Side-chain edits to a minibinder against ribosomal protein uL23

The starting design was a helical minibinder of 86 residues, modelled with its second helix lying across large ribosomal subunit protein uL23 from the Patescibacteria group. All structures were computed, and each outcome is a predicted shift in binding rather than a measurement.

Target sequence: MDHNQIIVKPVITEKATALVEKNKYAFRVFLKATRSEVKKAIEKIYKVKVLKVNFIMVKSRKRRRGRVSGFSARWKKAIVTLKKGDKIEVFEGV

Starting binder sequence: NKKIIRELIKLHKEAKKLAKRDPNARILMALIVMAIFAIKSGPDEEDIQKLLKQIKKNFKKAKKQGDKEVAKIAKKVYKALLKLLQ

Predicted structure:
């Protein structure tokens, strides 16, 4: 339960797709999530080893979300670096 | 969704055999990994449509270049993800 609330969803963009070749995966995460919480959630959900978590605060600028500058529409992106290895092993626990 | 994930894992293994020298196969592998993450995270229609768009682009590029093996795998990945919208 707690892990599902830490990780909102993967980021699906062409830029994010390009990161996968470097074993880096982008996720939208809970705004107050810590790096440790993200690492633990990813490792538990996907049965992988996380080497590094970097945060990027993203302005939530959808076509219709140009409200007020500031925090109200921000979201947090986590760039998660996984241990290099056979990516297929990541999914054997399904 | 477990059946779809198993199919995607199989297709990922097929693409991996081609990936050493084929950038189209490497991109397809990345898309498959992202698809599995999306399914495990509770996919929404917007995310699946974004994946389908990128897979279709990969398919068209592979087909234009005469890359029949990647095109075949990409088509199968596309069809597998369509099941999530039904």
């Amino acid at each position: 339960m707690d892990h599902n609330q830490i990780i909102v969803k993967p980021v699906i963009t062409e830029k994010a797709t390009a990161l996968v070749e470097k074993n880096k995966y982008a996720f939208r995460v809970f705004l107050k999530a810590t790096r440790s919480e993200v690492k633990k959630a990813i490792e538990k959900i996907y049965k992988v080893k996380v080497l590094k978590v970097n945060f990027i605060m993203v302005k939530s600028r959808k076509r219709r979300r140009g409200r007020v500058s500031g925090f109200s529409a921000r979201w947090k992106k986590a760039i998660v670096t996984l241990k290099k290895g056979d990516k297929i092993e990541v999914f054997e626990g399904v | 969704n477990k059946k779809i994930i198993r199919e995607l894992i199989k297709l990922h293994k097929e693409a991996k055999k081609l990936a050493k020298r084929d950038p189209n196969a490497r991109i397809l592998m990345a898309l498959i990994v992202m698809a599995i993450f999306a399914i495990k995270s509770g996919p929404d229609e917007e995310d699946i449509q974004k994946l389908l768009k990128q897979i279709k682009k990969n398919f068209k590029k592979a087909k234009k270049q005469g890359d029949k093996e990647v095109a075949k795998i990409a088509k199968k990945v596309y069809k597998a993800l369509l099941k999530l919208l039904q």

The binder's second helix covered the target's Pro10, Thr17, Val20, Tyr25, Phe27 and Tyr46. Its first helix rested on target Ile88 and Phe91, while its third ran past target Lys9, Ile12 and Glu14. Each mutant was built from and compared with the current lead, initially the starting design.

The first mutant changed binder alanine 38 to threonine, where the second helix only grazed target Pro10. Predicted affinity was essentially unchanged. Thr38 packed against target Ile12, but binder Asp44 lost its salt bridge to target Lys9, and the gains and losses may have cancelled.

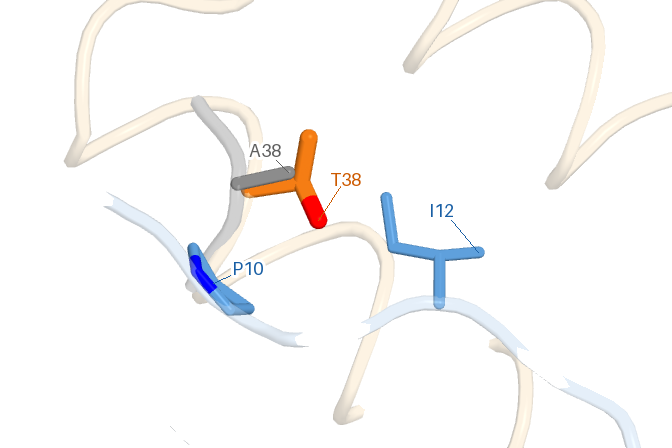
Alanine 38 to threonine, with the old side chain in gray, the new one in orange and target Pro10 and Ile12 in blue. Dashes in these pictures mark polar contacts in a single prediction; the discussion ignores those that don't recur across predictions.

Binder isoleucine 27, in faint contact with target Thr17 and Glu21, was changed to alanine. This made no appreciable difference to predicted affinity. Ala27 still brushed Glu21, and the larger side chain had apparently contributed little.

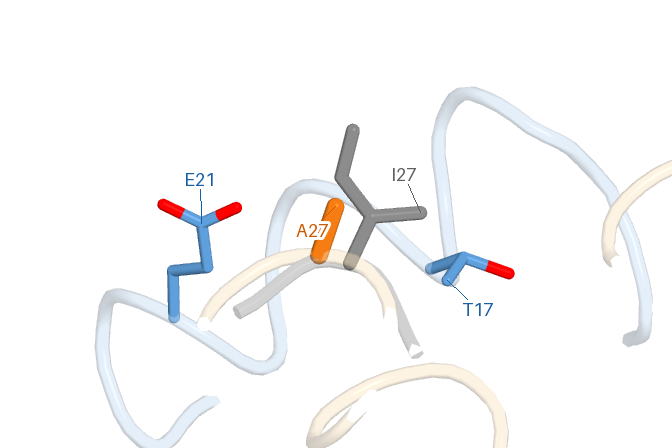
Isoleucine 27 to alanine, near target Thr17 and Glu21.

The next mutant combined histidine 12 to tyrosine with arginine 26 to lysine. Binder His12 had packed against target Ile88, and Arg26 had just reached target Glu21. Predicted affinity held steady. Tyr12 kept the Ile88 contact and hydrogen-bonded to target Asp86, while Lys26 remained marginal. Binder Phe37 lost contact with target Pro10, possibly offsetting the new bond.

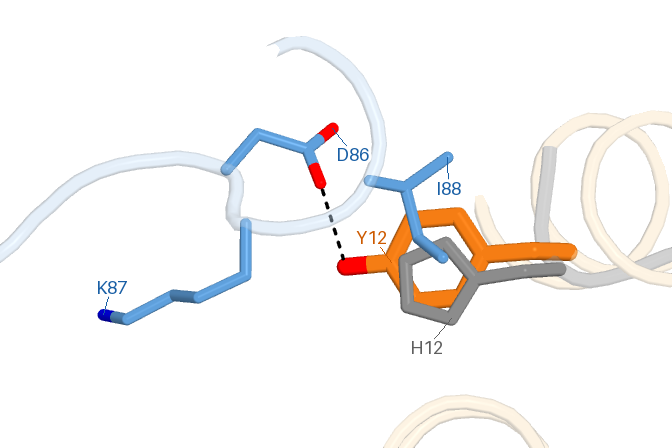
Histidine 12 to tyrosine, with target Asp86, Lys87 and Ile88.

In the binder's third helix, aspartate 47 was changed to glutamate. The aspartate had formed a salt bridge with target Lys9 and lain against target Ile12. Predicted affinity decreased. Glu47 touched both residues but made no salt bridge, suggesting that an extra methylene put the same charge in a less useful place.

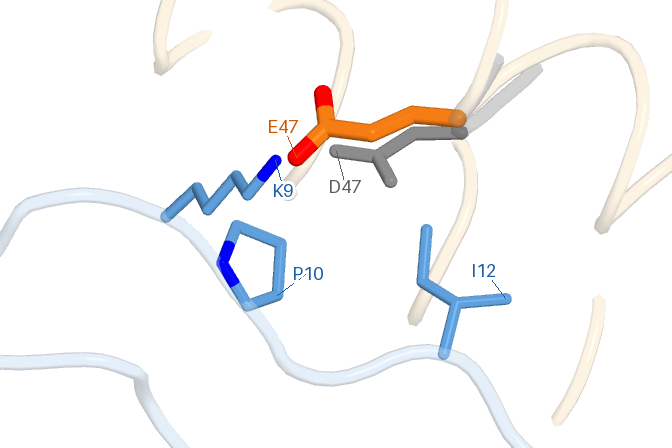
Aspartate 47 to glutamate, with target Lys9, Pro10 and Ile12.

Binder alanine 30, which sat against target Val20, was changed to phenylalanine. The result was a decrease in predicted affinity. The ring reached target Tyr25 and Ile88 as well, but the binder shifted, separating its Ile9, Leu31 and Val33 from target Phe91, Thr17 and Tyr25, respectively. The site probably lacked room for a ring in the original pose.

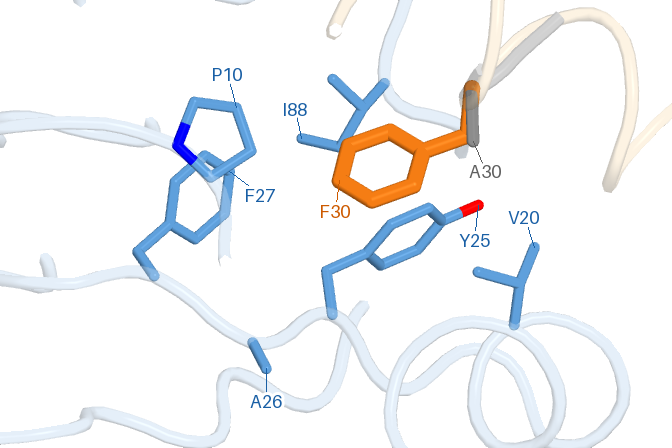
Alanine 30 to phenylalanine, with the old binder laid onto the new pose near target Val20, Tyr25 and Ile88.

Alanine 38 to asparagine was then paired with glutamine 54 to alanine. Binder Ala38 had skimmed target Pro10, while Gln54 had packed against target Glu14 and hydrogen-bonded to Thr17. Predicted affinity fell. Asn38 added no contact, and Ala54 retained only a faint touch on Thr17. The missing hydrogen bond was a plausible cause, although the edits were not separated.

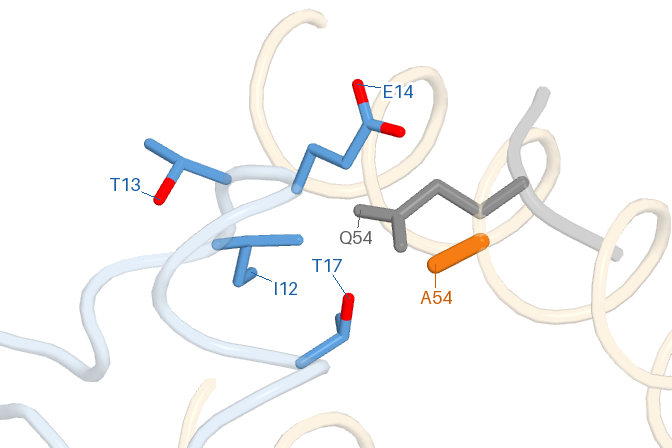
Glutamine 54 to alanine, with target Thr13, Glu14 and Thr17.

Binder phenylalanine 37 was changed to methionine. Its ring had lain among target Pro10, Tyr25, Phe27, Tyr46 and Phe91. Predicted affinity increased, and this mutant became the current lead. Met37 kept most of those neighbours, exchanging Phe91 for Ile88, while binder Val33 left target Tyr25. A flexible hydrophobic chain may have fitted this aromatic pocket more easily than a rigid ring.

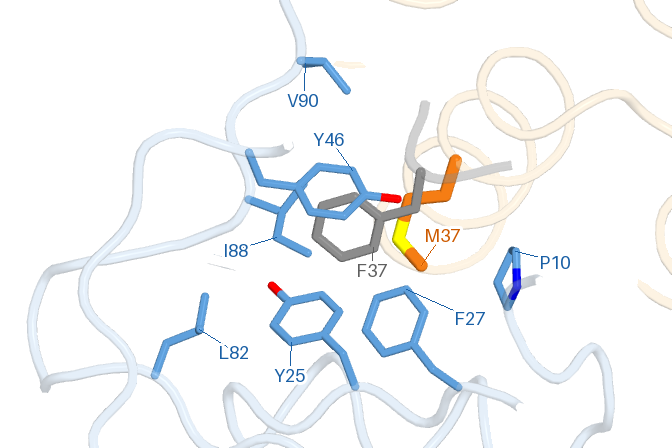
Phenylalanine 37 to methionine, among target Pro10, Tyr25, Phe27, Tyr46 and Ile88.

The following mutant added isoleucine 9 to glutamate and isoleucine 27 to threonine. In the current lead, binder Ile9 rested on target Val90 and Phe91, and Ile27 lay loosely near target Thr17 and Glu21. No clear change in predicted affinity followed. Glu9 kept only the Phe91 contact and binder Met37 left target Tyr46, but Thr27 hydrogen-bonded to Glu21, perhaps compensating.

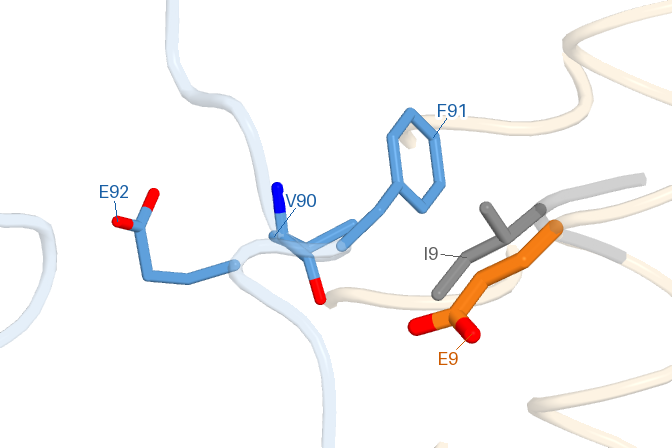
Isoleucine 9 to glutamate, with target Val90, Phe91 and Glu92.

Serine 41 to aspartate was combined with glutamine 54 to glutamate. Binder Ser41 had lightly touched target Lys9 and Pro10, and Gln54 had contacted target Glu14 and hydrogen-bonded to Thr17. Predicted affinity decreased sharply. Asp41 made no salt bridge to Lys9, while Glu54 lost the hydrogen bond and stayed against Glu14. Binder Ile9 and Met34 also lost some packing. Repulsion between the glutamates was a likely factor, but either edit could have contributed.

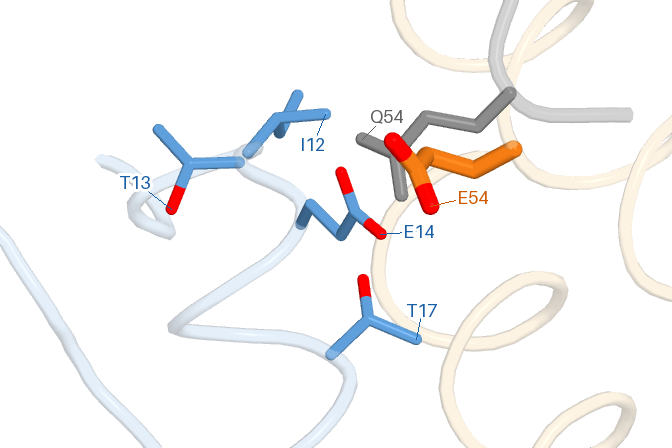
Glutamine 54 to glutamate, with target Thr13, Glu14 and Thr17.

Binder methionine 34, which spanned target Ile12, Ala16, Thr17 and Val20, was changed to isoleucine. Predicted affinity rose, and the edit joined Met37 in the current lead. Ile34 packed against only Thr17 and Val20, and binder Arg26 gained a salt bridge to target Glu21. The compact, branched side chain may have let the helix sit better despite its shorter reach.

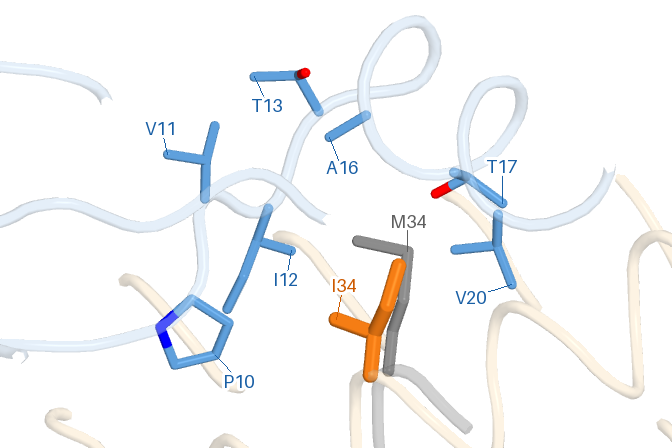
Methionine 34 to isoleucine, with target Ile12, Ala16, Thr17 and Val20.

Another mutant paired isoleucine 34 to methionine with leucine 51 to tryptophan. Binder Ile34 had contacted target Thr17 and Val20, and Leu51 had contacted target Ile12. There was a large decrease in predicted affinity. Both new side chains packed against Ile12, while binder Met37 left target Tyr25 and the salt bridge from binder Asp44 to target Lys9 disappeared. The reversion presumably gave up the earlier gain, and tryptophan may also have crowded the area around Ile12.

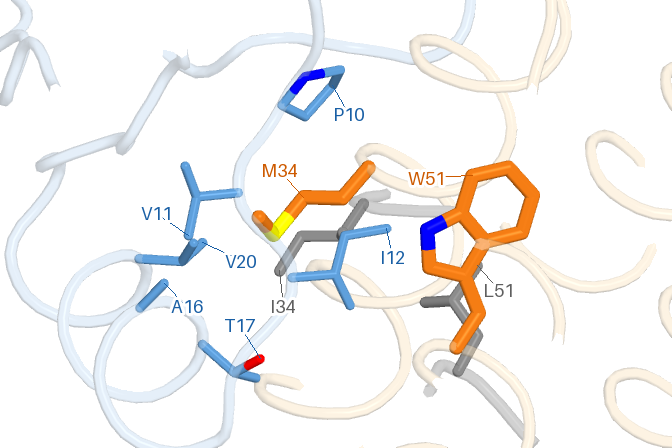
Isoleucine 34 to methionine and leucine 51 to tryptophan, with target Ile12, Thr17 and Val20.

At the start of the binder's first helix, lysine 2 was changed to arginine. The lysine had no persistent contact with the target. Predicted affinity stayed about level. Arg2 made none either, consistent with a position outside the interface.

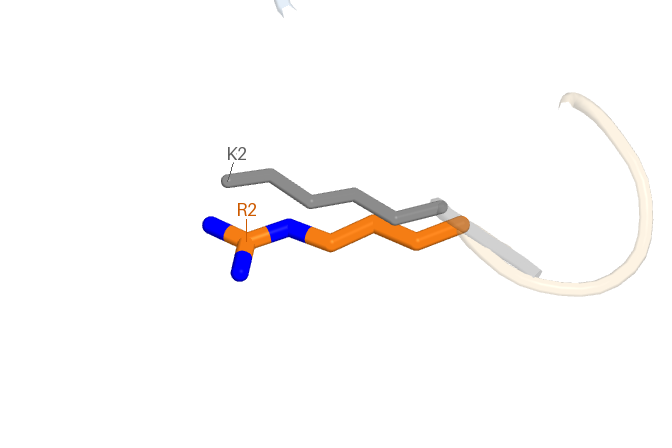
Lysine 2 to arginine, with no target residue near enough to be drawn.

Binder isoleucine 34, seated against target Thr17 and Val20, was next changed to phenylalanine. The edit lowered predicted affinity. Phe34 added target Ala16 to those contacts, but binder Val33 and Met37 lost their packing with target Ile88 and Tyr25, respectively. As with methionine, greater reach did not help, and the ring probably displaced its neighbours.

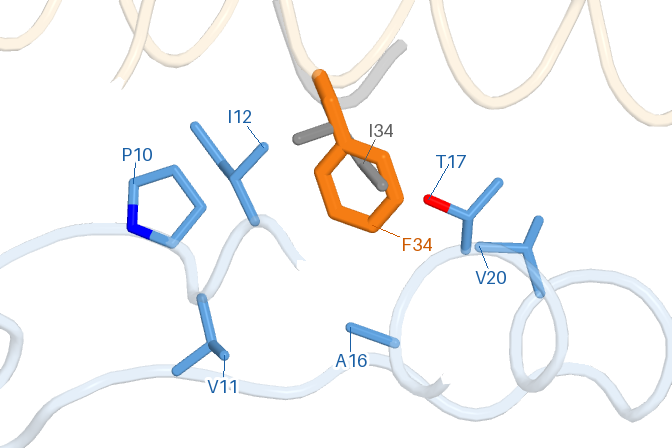
Isoleucine 34 to phenylalanine, with target Ala16, Thr17 and Val20.

Binder isoleucine 27, still only grazing target Thr17 and Glu21, was changed to arginine. Predicted affinity was much the same. Arg27 packed against Thr17 and formed a salt bridge with Glu21, but binder Arg26 lost its own bridge to that residue. One ion pair seemed simply to have replaced another.

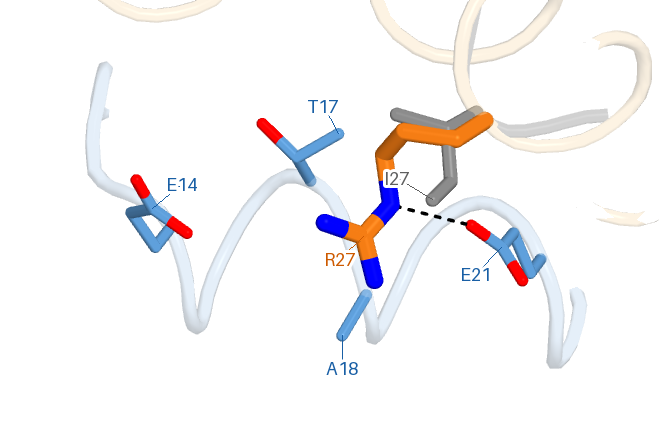
Isoleucine 27 to arginine, with target Thr17 and Glu21.

Alanine 38 to leucine was tested together with lysine 50 to histidine. Binder Ala38 had lain just within reach of target Pro10 and Ile12, and Lys50 had packed against Ile12. Predicted affinity dropped steeply. Leu38 pressed on both target residues, while His50 kept only slight contact with Ile12. Binder Asp47 also left Ile12, and binder Arg6 lost a salt bridge to target Glu92. Crowding by leucine, loss of the lysine's long aliphatic stem, or both could have been responsible.

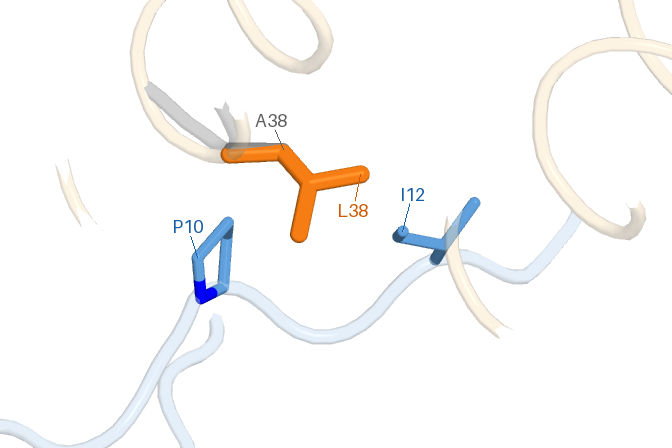
Alanine 38 to leucine, with target Pro10 and Ile12.

Lysine 40 to phenylalanine was combined with serine 41 to valine, near the end of the binder's second helix. Lys40 had hydrogen-bonded to the backbone of target Val94, and Ser41 had brushed target Val8, Lys9 and Pro10. Predicted affinity increased, making this mutant the current lead. Phe40 packed against target Ile45, Tyr46, Phe91 and Val94, and Val41 also met Ile45. The salt bridge to target Glu92 passed from binder Arg6 to Lys13. Covering a hydrophobic patch probably outweighed the lost hydrogen bond, though neither edit was tested alone.

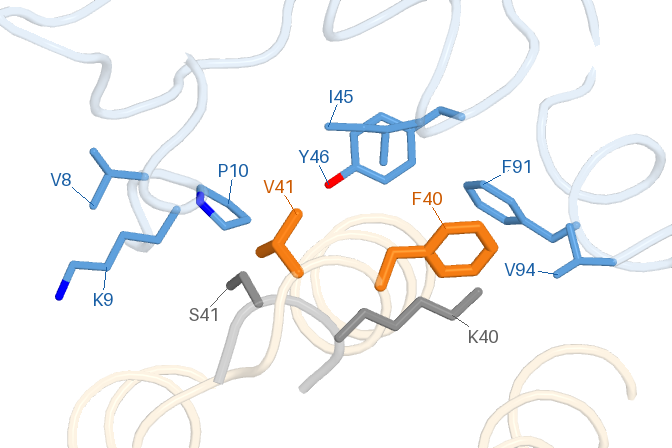
Lysine 40 to phenylalanine and serine 41 to valine, with target Ile45, Tyr46, Phe91 and Val94.

That mutant was the best design overall, carrying Ile34, Met37, Phe40 and Val41. Its predicted affinity was far higher than that of the starting design, and its interface was modelled with confidence.

Final binder sequence: NKKIIRELIKLHKEAKKLAKRDPNARILMALIVIAIMAIFVGPDEEDIQKLLKQIKKNFKKAKKQGDKEVAKIAKKVYKALLKLLQ

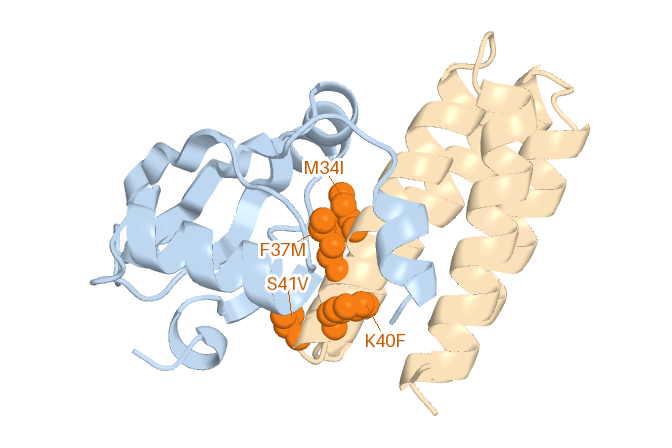
The final complex, with the target in pale blue, the binder in pale orange and side chains that differ from the start as orange spheres.

For this target, the predictions favored a second helix with well-fitted hydrophobic side chains. They preferred small alanine at binder position 30 against target Val20, compact isoleucine at 34 against Thr17 and Val20, and flexible methionine at 37 beside Tyr25 and Tyr46. Phenylalanine at 40 and valine at 41 were favored as a pair over the target patch around Ile45 and Phe91. Around this core, the predictions supported keeping binder Asp47 paired with target Lys9 and Gln54 hydrogen-bonded to target Thr17, with binder Lys50 and Leu51 against target Ile12. Binder positions 2 and 27 were tolerant, as were 9, 12 and 26 in the combinations tried.

The predictions disfavored phenylalanine at binder positions 30 and 34 and a longer acid at 47. Paired edits also argued, less certainly, against leucine at 38, histidine at 50, tryptophan at 51, aspartate at 41, and alanine or glutamate at 54. Added contacts tended not to raise predicted affinity when they came at the expense of neighbouring packing or an existing salt bridge.